The target is a bacterial HIT domain-containing protein with the sequence: MSTPDFTLDPRLVKDTVPITSLKICQVLLMQDSSYPWLILVPNIPDLRDIDELNTAQRNQVMAEIDLASKALKTLFAPDKMNVANLGNIVEQLHIHIIARYKTDLAWPGPVWGKRPPVAYEAQALDALVEKLRTALTIA

The starting binder is a nanobody of 116 residues: QLQLVESGGGLVQAGGSMRLSCAASGTISLYLMGWHRQAPGKQRELVAKIGIIGTSYDDSVKGRFTISRDNTKNTVYLQMNSLKVEDTAVYYCAAKAILANDWDYWGQGTQVTVSS

In silico complex, binder last:
Amino acid sequence: MSTPDFTLDPRLVKDTVPITSLKICQVLLMQDSSYPWLILVPNIPDLRDIDELNTAQRNQVMAEIDLASKALKTLFAPDKMNVANLGNIVEQLHIHIIARYKTDLAWPGPVWGKRPPVAYEAQALDALVEKLRTALTIA
Amino acid sequence: QLQLVESGGGLVQAGGSMRLSCAASGTISLYLMGWHRQAPGKQRELVAKIGIIGTSYDDSVKGRFTISRDNTKNTVYLQMNSLKVEDTAVYYCAAKAILANDWDYWGQGTQVTVSS
Repeated sequence: MSTPDFTLDPRLVKDTVPITSLKICQVLLMQDSSYPWLILVPNIPDLRDIDELNTAQRNQVMAEIDLASKALKTLFAPDKMNVANLGNIVEQLHIHIIARYKTDLAWPGPVWGKRPPVAYEAQALDALVEKLRTALTIA
Repeated sequence: QLQLVESGGGLVQAGGSMRLSCAASGTISLYLMGWHRQAPGKQRELVAKIGIIGTSYDDSVKGRFTISRDNTKNTVYLQMNSLKVEDTAVYYCAAKAILANDWDYWGQGTQVTVSS
């Protein structure tokens, strides 16, 4: 065992709920009902930036971004998708996948810094997690 | 193959209302559904789309048109209010499977004519 086990950053744990695991990424739902917002975290230890993935890993991560984007499109019928990697605060590599509406509060800007997160109602959250898991595993 | 059949079109005066229906031959619960329209001499344009949870609309119809779905009847609706002459077009129901890139299933269309 030449590499340590993967551990999800505590701030990601705090801010999200788990949806499912794909071949390489964990899929998390951001706990802000203002925007349909997934986070993909490659389940590989010690990654910070996208260029640290090898070619096969990058290809697989891109395929999983595509899948997550299509799942959000089918569920939410958004006007646009935003895909972003930042990492200035939480340095562990994670990729944001956000469905955007022309009517959302932040449009046309990015979602960061616009307003405090709005929690999901508990039953709505459970129902959404089930729908997302179904969409990501494909019927 | 999913088959889509539109109904409810016809002649209506400006300011009036009309409801279109789209009956699907199979289960649509995991499909993105949409209404497109094509006016004479113009390209087909997306009017409204409805996912499993959310909806979105073209700016030209926002506030006047409402898309809805009834998965138990495998049917999608377009409620059109405050109709304008500019809404005159053939309206098409379309479906996109969860991982598809394009709208793969289309109905034959229903004519909506808005008279002044």

The site comprises a target helix running through K70, T74, L75 and F76, the following residues A77 to D79, a second helical stretch bearing K131, A135 and I138, and the loop residue Y101. In the starting design, the binder's CDR2 makes backbone hydrogen bonds to T74 and L75, while its CDR3 rests against both helices. Residues are numbered sequentially along each chain, without an antibody numbering scheme. All structures and binding effects described here are computed rather than measured.

Relative to the parent sequence, meaning the best design so far, I to W at position 50 makes the predicted interaction much weaker. This CDR2 isoleucine only grazes target A77, and the mutant has no reliably modelled pose. The bulky indole may not fit at the base of the loop.

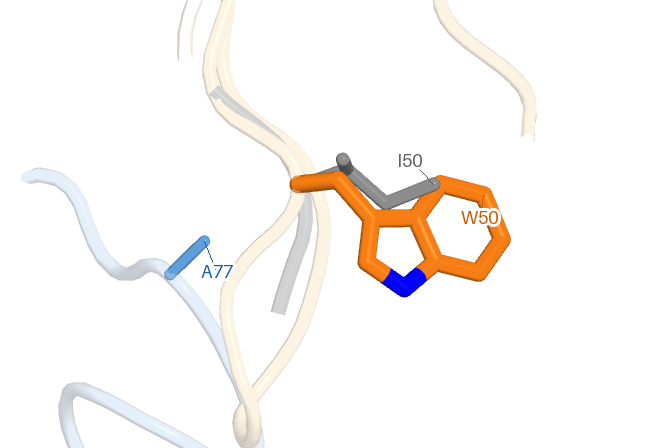
I to W at position 50, overlaid on the parent pose near target A77, with the old side chain gray, the new one orange and target residues blue. Each close-up shows one of several predicted models, with close polar atoms joined by dashes; the text follows the consensus of the predictions, so the two can differ.

With K to F at position 49, T in place of I at 53 and L to A at 99, the nanobody is predicted to bind far worse. In the parent, K49 hydrogen-bonds to the backbone of target P78, I53 lies against target L75, F76 and K131, and L99 meets target L67, K70 and I138. The mutant cannot be placed with confidence. Lost hydrophobic surface is a plausible cause, although no change is isolated.

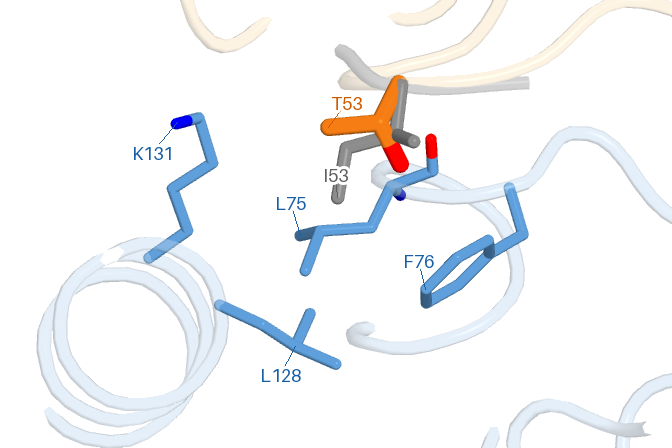
I to T at position 53, overlaid on the parent pose beside target L75, F76, L128 and K131.

Given T to D at position 55 and L to M at 99, the binder is expected to bind better. Position 55, in CDR2, remains at the fringe of target F76, A77 and Y101. In CDR3, methionine keeps the contacts with target L67 and K70, exchanges I138 for A139 and gains a backbone hydrogen bond to K70. Its flexibility may help the loop settle, though the aspartate could also contribute. Both changes enter the parent sequence.

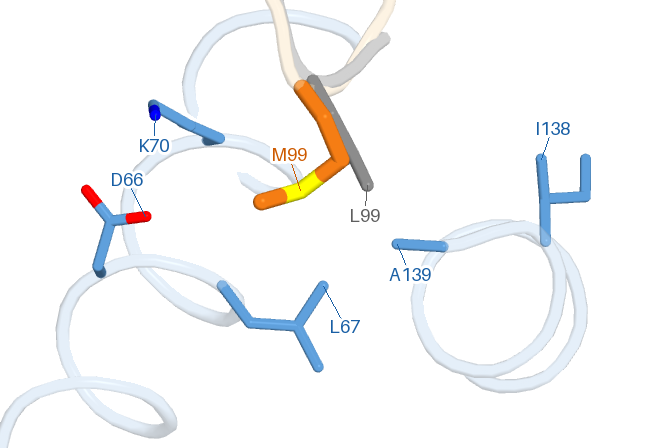
L to M at position 99, with target L67, K70, I138 and A139.

The computed effect of L to I at position 32, D to S at 55 and S to G at 56 is strongly detrimental. Target A77 is held in the parent by L32 of CDR1 and by a hydrogen bond from S56 to its backbone. No dependable pose emerges for the mutant, perhaps because the altered branching and the missing hydroxyl loosen both contacts together.

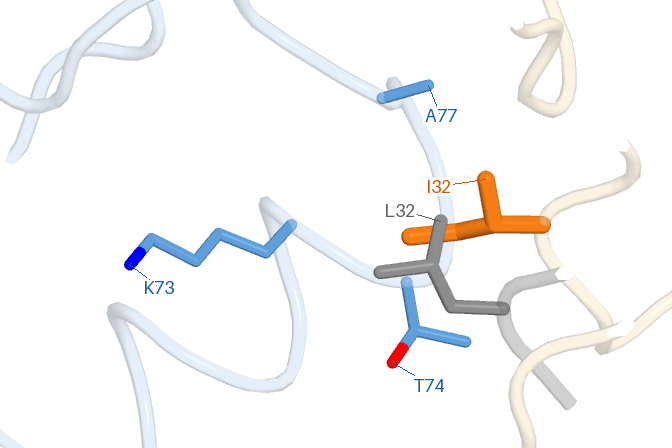
L to I at position 32, with target K73, T74 and A77.

For the mutant with L to Y at position 32, I to V at 50 and A to W at 100, modelled affinity declines sharply. The parent's L32 and I50 lie by target A77, and A100 of CDR3 brushes target K70. Two new aromatic rings may crowd the interface, but without a trustworthy pose this remains conjecture.

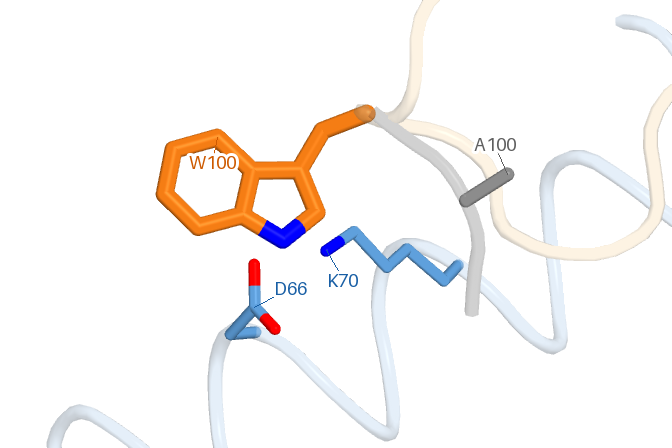
A to W at position 100, overlaid on the parent pose near target D66 and K70.

Together, I to V at position 52, G to R at 54 and W to F at 103 make the predicted interaction stronger. Valine preserves the backbone bonds to target T74 and L75 and the packing against L75 and K131. Arginine keeps glycine's backbone bond to target L75 while adding contact with F76 and Y101. Position 103, in CDR3, has no persistent contact with either side chain. The new packing against aromatic rings is the likeliest explanation, though it is not isolated, and all three changes are carried forward.

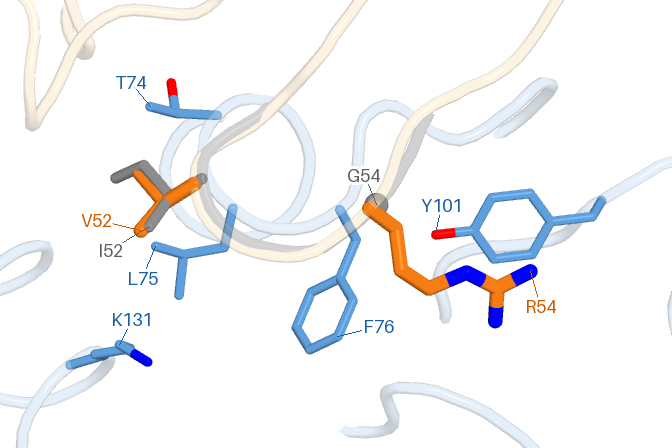
I to V at position 52 and G to R at 54, with target T74, L75, F76, Y101 and K131.

With S to N at position 56, the nanobody is predicted to bind better. Asparagine retains the hydrogen bond to the backbone of target A77, packs against that residue and forms a new hydrogen bond to target D79. The longer amide apparently reaches a partner that the serine hydroxyl cannot. This mutant becomes the parent sequence.

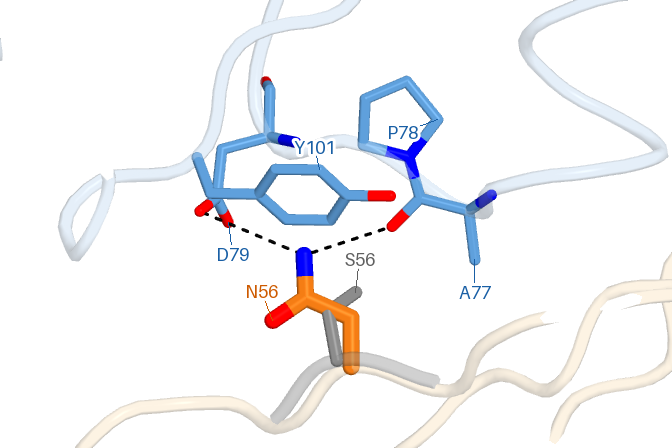
S to N at position 56, with target A77, P78, D79 and Y101.

If the binder receives L to E at position 32 and G to N at 51, it is expected to bind far worse. The parent's L32 covers target A77, and G51 of CDR2 skims target T74, L75 and A77. The mutant's placement is uncertain; a carboxylate beside alanine, a side chain where glycine had none, or both could be responsible.

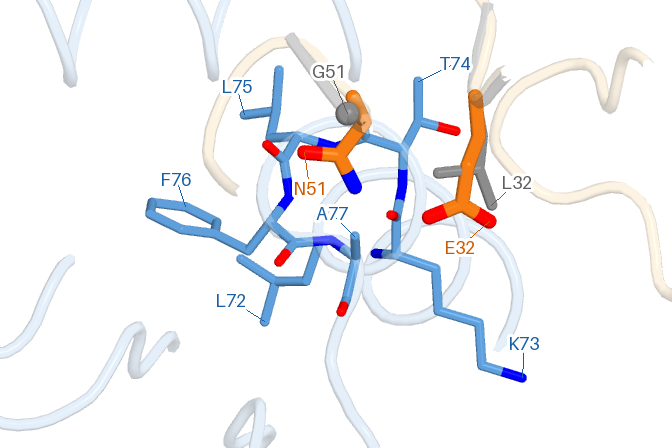
L to E at position 32 and G to N at 51, overlaid on the parent pose along target L72 to A77.

The predicted effect of Y to N at position 31, R to Q at 54 and D to F at 55 is severely unfavorable. In the parent, R54 lies against target F76 and Y101, whereas Y31 of CDR1 and D55 make only glancing contact with target T74 and A77, respectively. The mutant yields no convincing complex, and these contacts do not identify the cause.

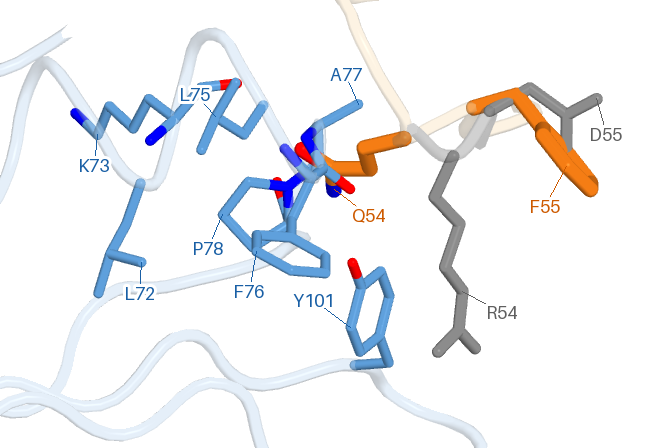
R to Q at position 54 and D to F at 55, overlaid on the parent pose near target L75, F76, A77 and Y101.

With G to V at position 51 and D to Y at 55, computed affinity falls far below that of the parent sequence. Both original residues touch the target only lightly, around A77, yet no reliable pose survives their replacement. Larger side chains may distort the part of CDR2 that pairs with the target backbone.

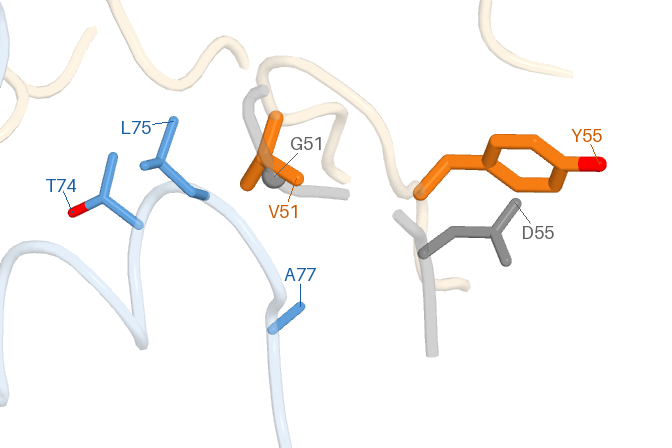
G to V at position 51 and D to Y at 55, with target T74, L75 and A77.

Changing I to E at position 98 makes the predicted interaction neither appreciably stronger nor weaker. This CDR3 residue still contacts target K70 and A135, and trades T74 for A71. A negative charge near the lysine may offset the loss of hydrophobic surface. The parent sequence keeps isoleucine.

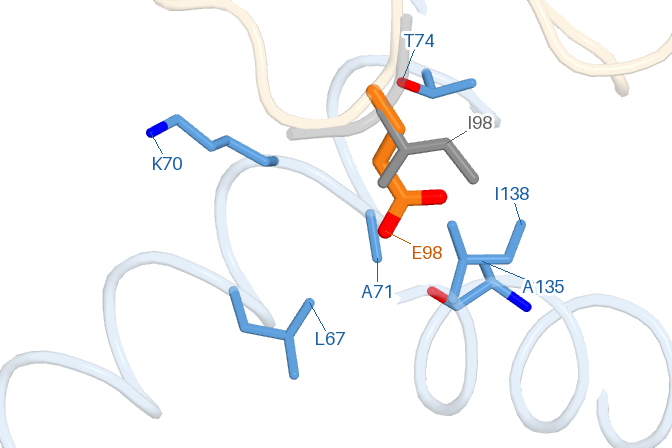
I to E at position 98, with target K70, A71, T74 and A135.

With R to Q at position 54 alone, the nanobody is predicted to bind about equally well. Glutamine reproduces the backbone bond to target L75 and the contacts with F76 and Y101, suggesting that reach matters more than charge. The earlier loss in a mutant containing this change therefore probably involves position 31 or 55. Arginine is retained.

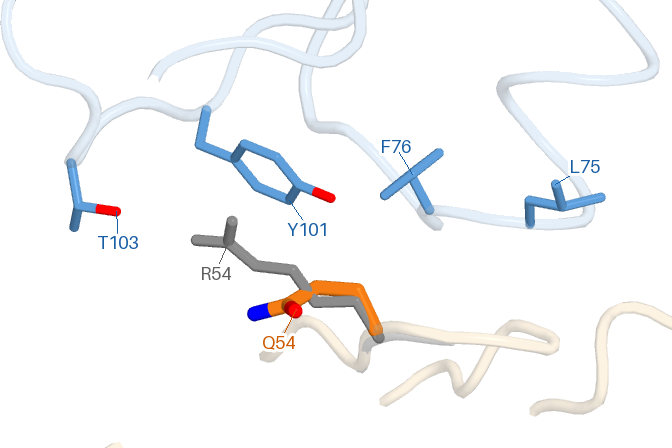
R to Q at position 54, with target L75, F76, Y101 and T103.

Given G to M at position 51 and N to W at 101, the binder is expected to bind much worse. Tryptophan removes the CDR3 amide that can hydrogen-bond to target K70, and methionine adds bulk close to target T74, L75 and A77. Either could explain why the mutant has no well-defined pose.

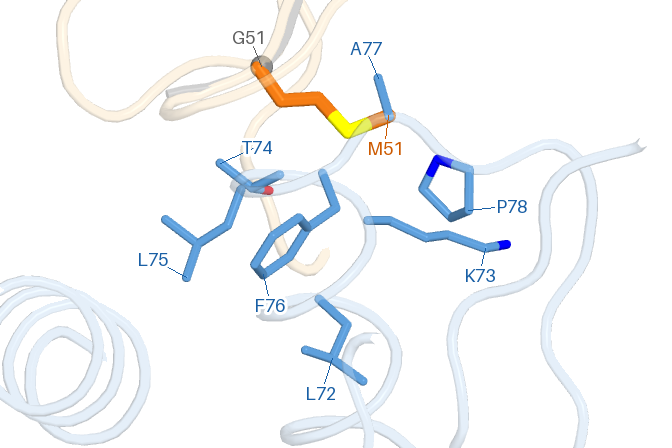
G to M at position 51, overlaid on the parent pose along target L72 to P78.

The modelled effect of G to A at position 51, R to T at 54 and N to Y at 56 is strongly detrimental. The bound arrangement is again unresolved. Threonine may be too short to cover target F76 and Y101, tyrosine may forfeit the bonds to target A77 and D79, and even a methyl group could crowd position 51.

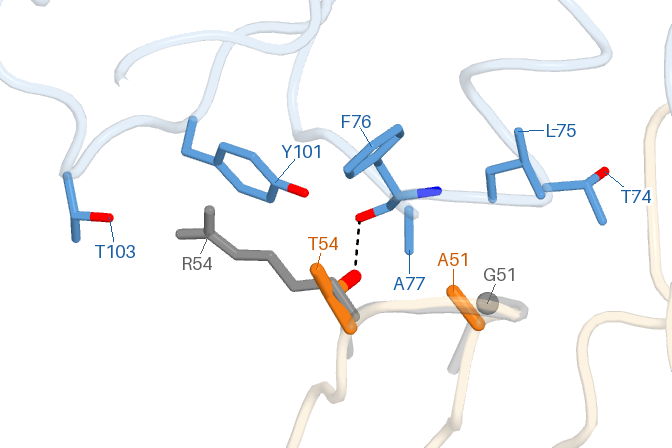
G to A at position 51 and R to T at 54, with target T74 to A77 and Y101.

For the mutant with A to S at position 100 and N to G at 101, computed affinity is on par with the parent sequence. Position 100 remains marginal to target K70, while the hydrogen bond from N101 and the packing of M99 against that lysine are lost. Binder L32 gains contact with target T74, and binder K96 a hydrogen bond to it, which may compensate. Neither change is kept.

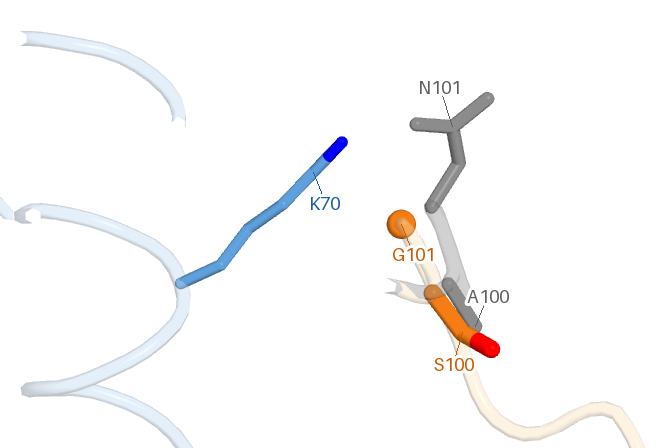
A to S at position 100 and N to G at 101, with target K70.

The best design overall carries V52, R54, D55, N56, M99 and F103, and is predicted to bind far better than the starting nanobody, with a confidently modelled interface. Its sequence is: QLQLVESGGGLVQAGGSMRLSCAASGTISLYLMGWHRQAPGKQRELVAKIGVIRDNYDDSVKGRFTISRDNTKNTVYLQMNSLKVEDTAVYYCAAKAIMANDFDYWGQGTQVTVSS

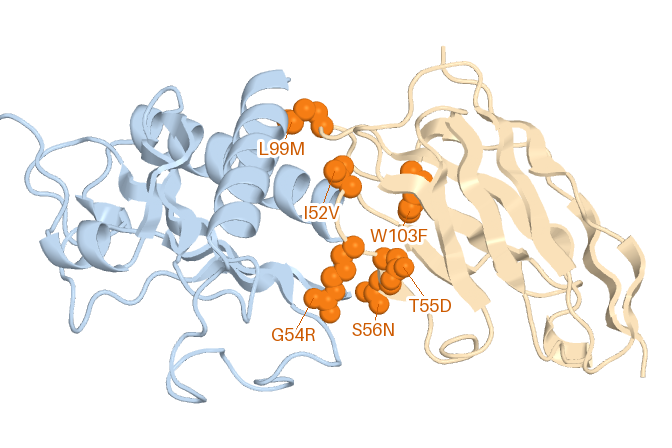
The final complex, with the target pale blue, the binder pale orange and side chains that differ from the start as orange spheres.

The predictions favor a binder whose positions 52 to 54 pair with the target backbone at T74 and L75. Aliphatic side chains at 52 and 53 cover target L75 and K131, and a long side chain at 54, either arginine or glutamine, reaches target F76 and Y101. Asparagine at 56, bridging target A77 and D79, is the one gain traced to a single change, while binder L32 and K49 complete the surroundings of A77. CDR3 appears more permissive around target K70: methionine suits position 99, position 98 accepts isoleucine or glutamate, and serine and glycine are tolerated together at 100 and 101.

The predictions disfavor tryptophan at position 50. They also argue against replacing binder G51 or L32, placing an aromatic residue at 55, or shrinking 53 and 99 together, although these cautions rest on mutants with several simultaneous changes.